# Substitutions in a minibinder against a Nocardia DUF4440 protein

The target is a DUF4440 domain-containing protein from Nocardia: MPALAHLADVVAALHFDLAEWMSSNAPPKVFDRFANALDDKFSAVTTVGQVIDRDTLLAGVWSAKNSQPGLRIEVSDLEELAHSGKLVTVRFVAENCLAEVRTRRLVTAILLVADHGYLWRSVHETAVAKTE

The starting binder has 69 residues in three helices: MEEREAAAEQFRELFRLAAERGDREAVLARLDEELEEVESLIENAEDPEDKRAYKRARSILERLRRRYL

Modelled complex:
């Protein structure tokens, strides 16, 4: 599989699992798969400027099980920005779709190359205002 | 209006409570509720893989709780 297409699949799979967990009474293996994709030192900067670590994010995701029925998350416009050793930096668009509401964000992420794929080390999200 | 926050922000309800009010006891109370629920899931799980996944979720919740004590 070409490297960029594989990265796109990796990014899409994470967001699909997150949406599945939040939109349904998913089995716990869906949460487990999402959690195991995050490196032990994972952190994120949210669209409201908060830095959150792995356990805080995962506790929030756990508590959000089936909280948004119908939620879908669409990922597009993936770019690889850098690849140095085991670090890969990507940028993409993530769009949450719930009912008639669509909410977009630009995401820059750092992934670690691992034996079984990639682990997410860091995410920085910026909300995209309505445009055009 | 805050009621129109992006859908992505709503899954962070636990962090929002902690950050918005600075209320340690509210965060601990919510974590205790989640821990009670996950203990019930562990006790009632019939599939060993489900049971292990619930135990991993419990570990995450317990680590976070310890930080607020």
């Amino acid at each position: 599989m070409p490297a960029l297409a594989h990265l796109a699949d990796v990014v899409a799979a994470l967001h699909f699992d997150l949406a599945e967990w939040m939109s349904s009474n998913a089995p716990p293996k869906v949460f487990d798969r999402f959690a195991n994709a995050l490196d032990d030192k994972f952190s994120a900067v949210t669209t409201v400027g908060q830095v959150i670590d792995r356990d805080t994010l995962l506790a929030g995701v756990w508590s959000a099980k089936n909280s948004q029925p119908g939620l879908r998350i669409e990922v597009s416009d993936l770019e690889e920005l850098a690849h140095s050793g085991k670090l890969v930096t990507v940028r993409f668009v993530a769009e949450n779709c719930l009912a008639e509401v669509r909410t977009r964000r630009l995401v820059t992420a750092i992934l670690l190359v691992a034996d079984h794929g990639y682990l997410w080390r860091s995410v920085h999200e910026t909300a995209v205002a309505k445009t055009e | 209006m805050e009621e129109r926050e992006a859908a992505a922000e709503q899954f962070r309800e636990l962090f929002r409570l902690a950050a918005e009010r600075g209320d340690r006891e509210a965060v601990l109370a919510r974590l205790d509720e989640e821990l009670e629920e996950v203990e019930s899931l562990i006790e009632n799980a019939e599939d060993p893989e489900d049971k292990r996944a619930y135990k991993r979720a419990r570990s995450i919740l317990e680590r976070l709780r310890r930080r607020y004590l």

The site centres on a target helix carrying A59, G60 and W62, with the target's acidic D32, D53 and D55 nearby. All structures and outcomes here are computed predictions, untested by experiment. Each variant modifies the working design, the best so far.

## 1. Positions 9, 56 and 60

The substitutions are E to S at position 9, R to Q at 56 and I to S at 60. Binder E9 has no stable contact, R56 salt-bridges target D32, and I60 packs against target F31, D55 and L58.

Predicted binding deteriorates sharply. Both Q56 and S60 form hydrogen bonds, but these probably cannot repay the lost hydrophobic packing and salt bridge.

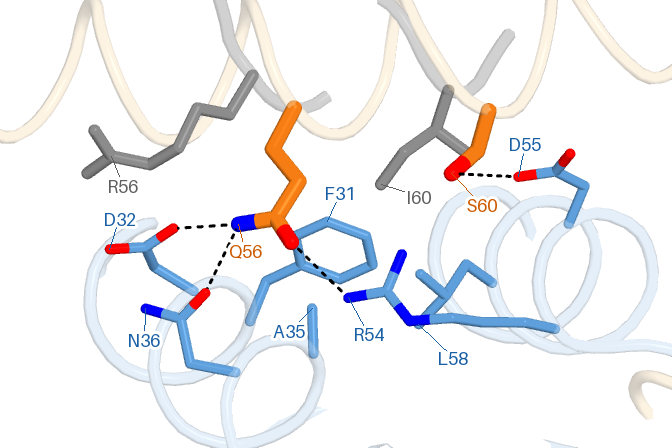
I to S at 60 and R to Q at 56 near target F31, D32 and D55, with old side chains gray, new ones orange and target residues blue. Each close-up shows one of several predicted models, with close polar atoms joined by dashes; the description keeps to bonds found in a majority of the models.

## 2. Positions 6, 11 and 12

This variant changes A to P at position 6, F to I at 11 and R to K at 12. Only F11 has substantial contacts, with target M22 and V61.

The prediction: no difference. The binder shifts and I11 merely grazes target G60; the contacts do not explain this tolerance.

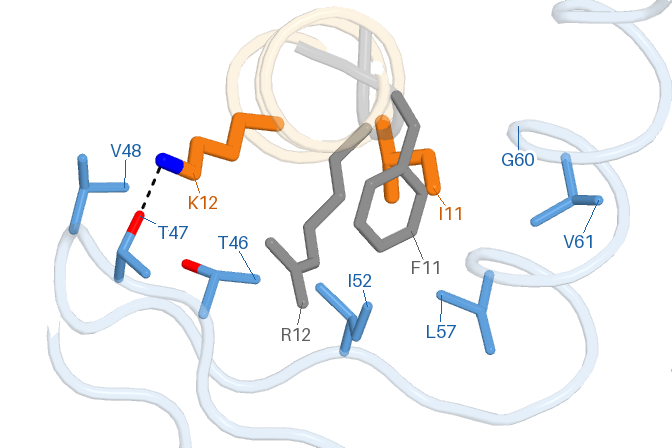
F to I at 11 and R to K at 12 near target I52 and G60, with the old binder overlaid on the new pose.

## 3. Positions 11, 34 and 63

Next come F to L at position 11, E to Q at 34 and R to K at 63. Binder F11 touches target M22 and V61, E34 hydrogen-bonds target W62, and R63 salt-bridges target D55.

The combination greatly weakens predicted binding. K63 keeps the bridge, but L11 and Q34 change partners as the binder moves, perhaps into a poorer fit.

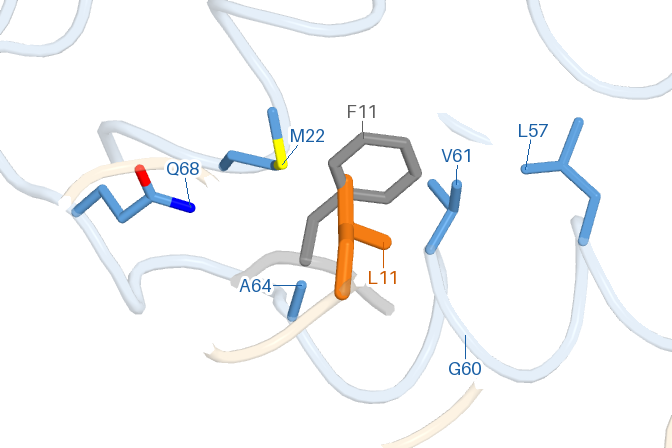
F to L at 11 near target M22, G60 and A64.

## 4. Positions 14, 60 and 63

The substitutions are L to F at position 14, I to L at 60 and R to I at 63. Binder L14 touches target A59, I60 meets target F31, D55 and L58, and R63 pairs with target D55.

This variant is predicted to be looser, so the starting design stays. L60 keeps the same partners; losing the salt bridge and the packing at 14 may explain the decline.

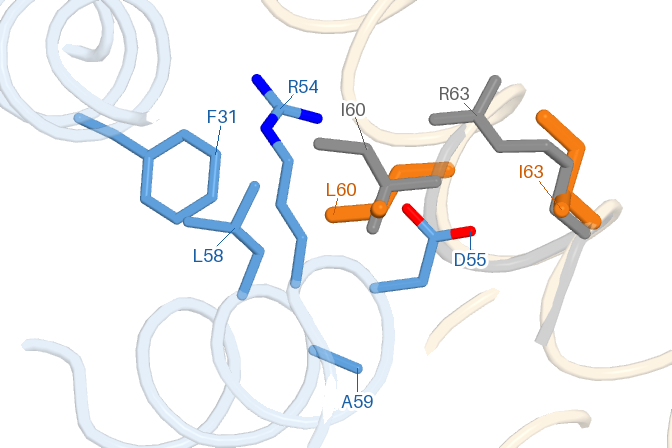
I to L at 60 and R to I at 63 near target F31 and D55.

## 5. Positions 6, 8 and 21

This variant changes A to T at position 6, A to L at 8 and R to E at 21. Only A6, in a loop, even brushes the target, at T103.

With these in place, predicted binding is stronger, and this becomes the working design. The binder repositions, with T6 against target Q68 and L8 against target G60. Glycine leaves room for a larger neighbour, which plausibly suits leucine.

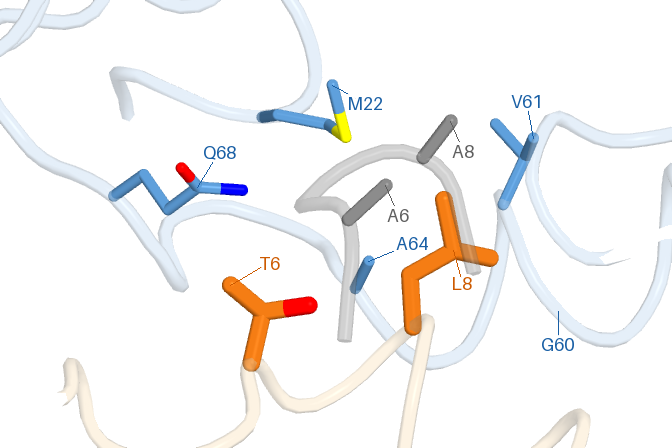
A to L at 8 and A to T at 6 near target G60 and Q68, with the old binder overlaid on the new pose.

## 6. Positions 12 and 24

Next are R to L at position 12 and R to P at 24. Binder R12 touches target T46 and makes a backbone hydrogen bond with target Q50; R24 has no lasting contact.

Predicted binding improves, and both carry forward. L12 keeps the backbone bond and meets target I52, a hydrophobic match that may help, although P24 could contribute indirectly.

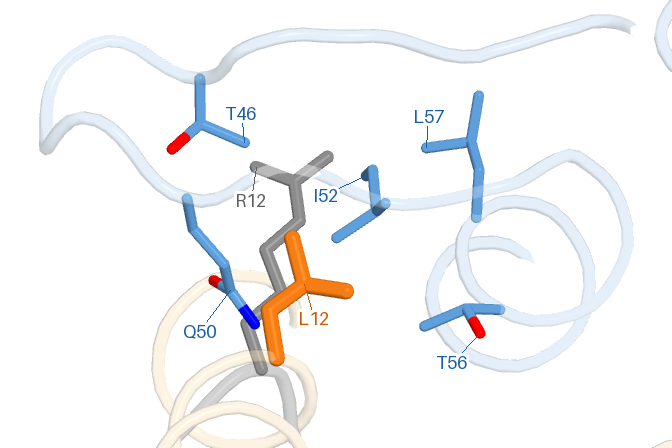
R to L at 12 near target Q50 and I52.

## 7. Positions 6 and 8

The substitutions are T to S at position 6 and L to A at 8. Binder T6 rests on target Q68, and L8 on target G60 and V61.

The computed verdict: much worse. The smaller side chains only skim the surface, the binder shifts, and L12 loses its backbone bond, suggesting that bulk here anchors the first helix.

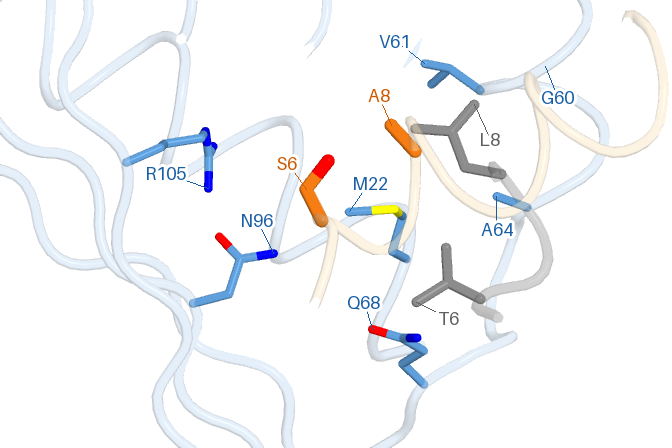
L to A at 8 and T to S at 6 near target G60, V61 and Q68.

## 8. Positions 34, 61 and 63

This variant changes E to R at position 34, L to N at 61 and R to I at 63. The old residues contact target S63, A59 and D55, respectively.

Together they greatly weaken predicted binding. R34 finds target A59 and W62, but polar N61 disengages and I63 cannot form a salt bridge, both plausible costs.

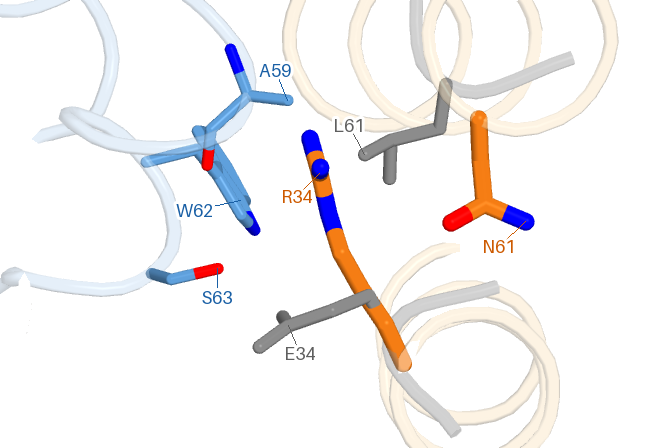
E to R at 34 and L to N at 61 near target A59 and W62.

## 9. Positions 11 and 30

Next come F to L at position 11 and R to Q at 30. Binder F11 spans target A59, G60 and S63, while R30 brushes that serine.

Binding is expected to be far looser. L11 retains only target G60, and Q30 loses touch. Leucine may fit poorly, though isoleucine's tolerance in variant 2 argues against a strict need for the ring.

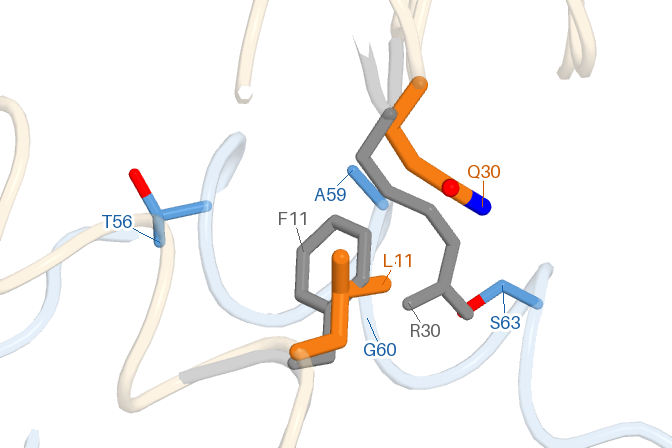
F to L at 11 and R to Q at 30 near target A59, G60 and S63.

## 10. Positions 6, 8 and 15

The substitutions are T to A at position 6, L to S at 8 and F to Y at 15. Binder T6 touches target Q68, L8 target G60 and V61, and F15 target T56.

With these changes, modelled binding is much weaker. The binder shifts, Y15 reaches target I52 and L57, and S8 moves to target Q68. As in variant 7, shrinking positions 6 and 8 probably removes an anchor.

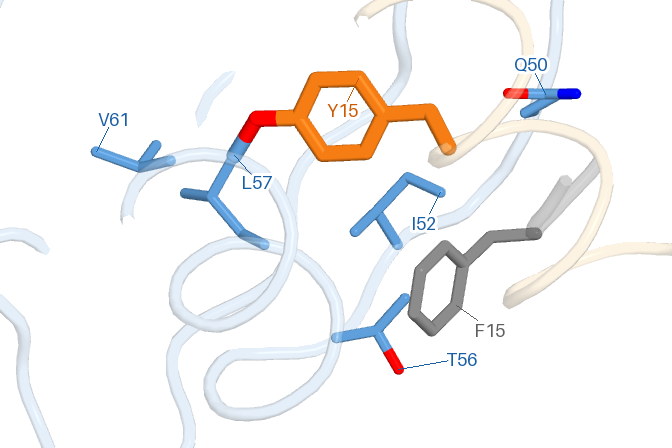
F to Y at 15 near target I52 and L57, with the old binder overlaid on the new pose.

## 11. Positions 34 and 67

This variant changes E to I at position 34 and R to G at 67. Binder E34 touches target S63, and R67 salt-bridges target D53.

Predicted binding remains comparable, and neither is kept. I34 preserves the contact; the lost bridge, near the binder's end, may be too exposed to matter.

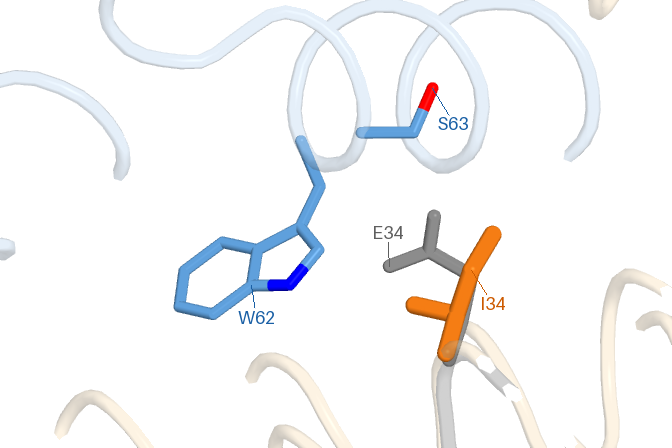
E to I at 34 near target W62 and S63.

## 12. Positions 16 and 30

Next are R to L at position 16 and R to H at 30. Binder R16 lies against target Q50, and R30 grazes target S63.

The prediction: worse. L16 keeps its partner and H30 hydrogen-bonds target S63, but a shift costs L12 its backbone bond and F11 some packing, possibly outweighing the gains.

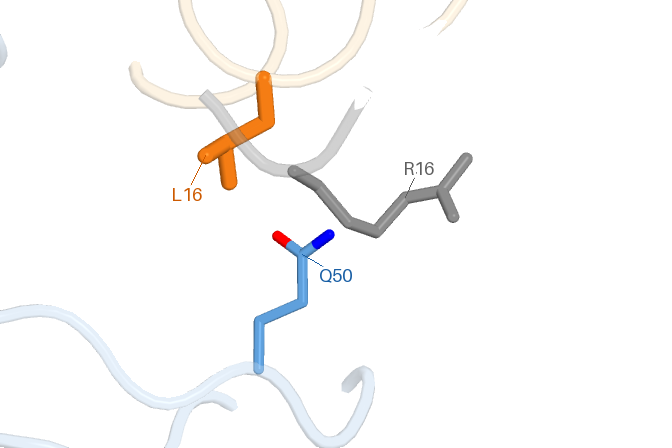
R to L at 16 beside target Q50.

## 13. Positions 15 and 53

The substitutions are F to V at position 15 and A to V at 53. The old residues touch target T56 and P28, respectively.

The pair improves predicted binding and joins the working design. Both keep their partners, and V53 also reaches target D32. Binder R52 gains a salt bridge to that aspartate and L8 reaches target L57, suggesting that redistributing bulk seats both helices better.

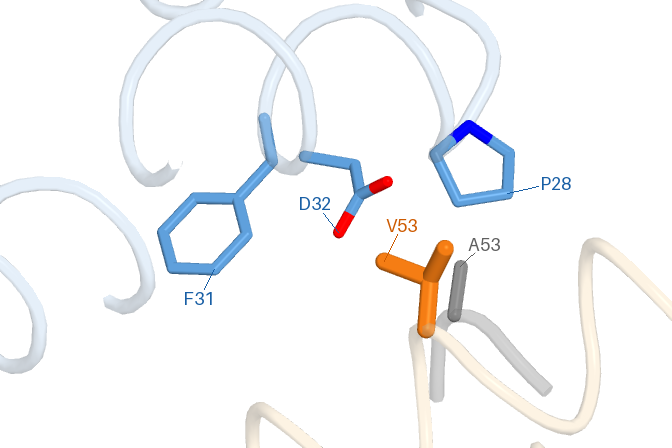
A to V at 53 near target P28 and D32.

## 14. Positions 4 and 67

This variant changes R to L at position 4 and R to K at 67. Binder R4 has no regular partner; R67 pairs with target D53.

It is predicted to be indistinguishable from the working design, which stays. K67 preserves the bridge, and L4's new contact with target L98 apparently adds little.

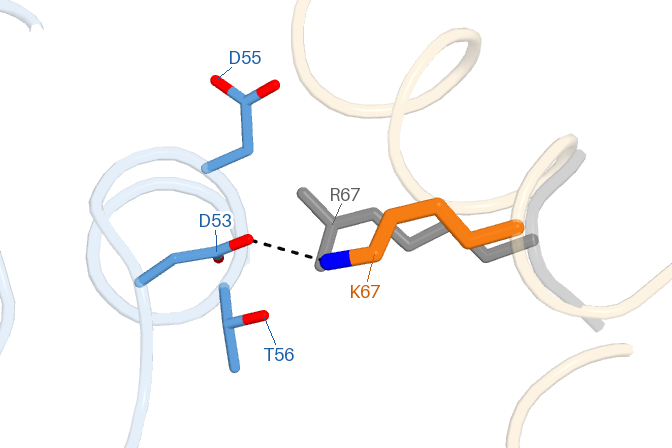
R to K at 67 near target D53.

## 15. Positions 50 and 67

Next come D to A at position 50 and R to T at 67. Binder D50 rests on target P28, and R67 bridges to target D53.

With both in place, predicted binding is about the same, and neither is adopted. Both contacts fade, suggesting that they are peripheral.

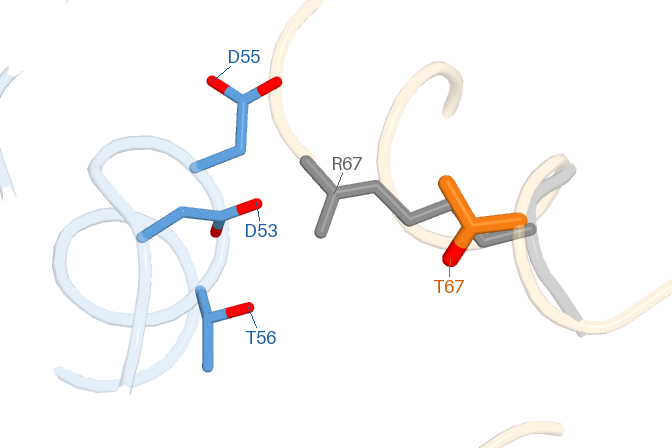
R to T at 67 near target D53.

## 16. Positions 4, 53 and 56

The substitutions are R to D at position 4, V to T at 53 and R to Q at 56. Binder R4 is unengaged, V53 touches target P28 and D32, and R56 bonds with target D32 and N36.

Modelled binding remains comparable, so the working design stands. T53, shaped like valine, keeps the packing. Q56 loses the bonds, and that tolerance hints that position 60 matters more in variant 1.

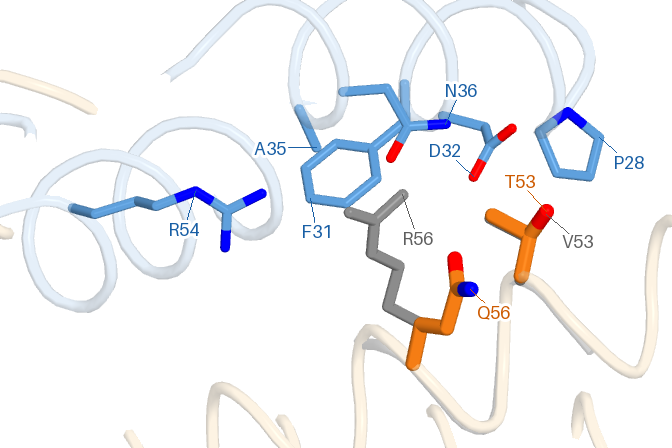
V to T at 53 and R to Q at 56 near target P28, D32 and N36.

## 17. Positions 12 and 38

This variant changes L to I at position 12 and V to L at 38. Binder L12 contacts target Q50 and I52, and V38 touches target W62.

The computed verdict: no difference, and neither is kept. Both retain their partners, probably because similar hydrophobic side chains serve equally well.

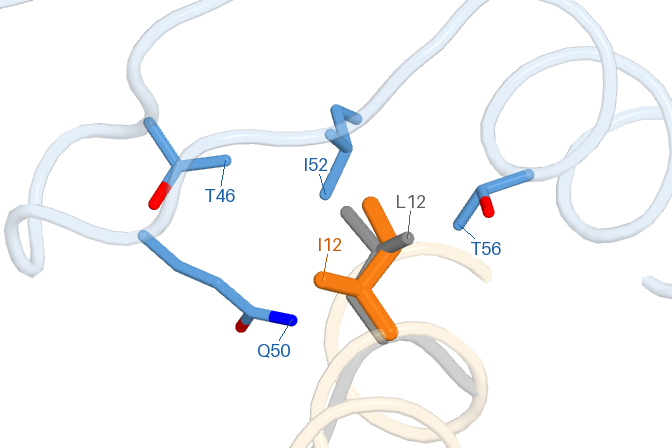
L to I at 12 near target Q50 and I52.

## What the target wants

The best design is variant 13, which includes the substitutions of variants 5 and 6 and is predicted to bind far better than the start: MEERETALEQFLELVRLAAEEGDPEAVLARLDEELEEVESLIENAEDPEDKRVYKRARSILERLRRRYL

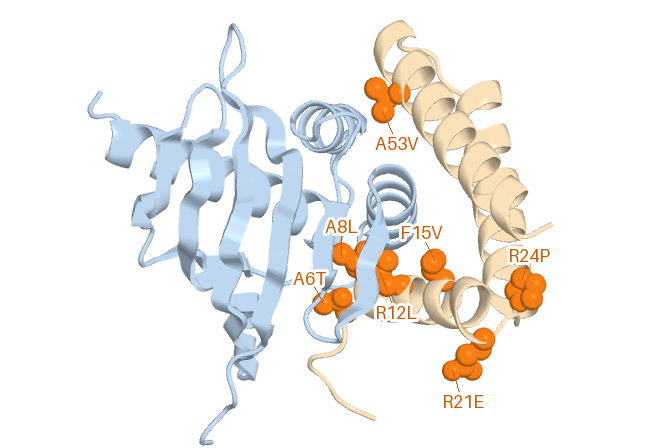
The final complex, with the target pale blue, the binder pale orange and substituted side chains as orange spheres.

On the binder's first helix, the predictions favor leucine at 8 and phenylalanine at 11 around target G60, leucine or isoleucine at 12 against target I52, and valine at 15 on target T56. Just before it, threonine at 6 meets target Q68.

Elsewhere they favor a branched residue at 53 beside target P28, hydrophobic residues at 60 and 61 over target F31, L58 and A59, and arginine at 63 facing target D55. Binder V38, L41, Y54 and A57 surround target W62, while position 67 is permissive.

The predictions argue against shrinking 6 and 8 together, leucine at 11, small polar residues at 60 or 61, and replacing R63. Because the substitutions come in groups, each single-position preference remains an inference.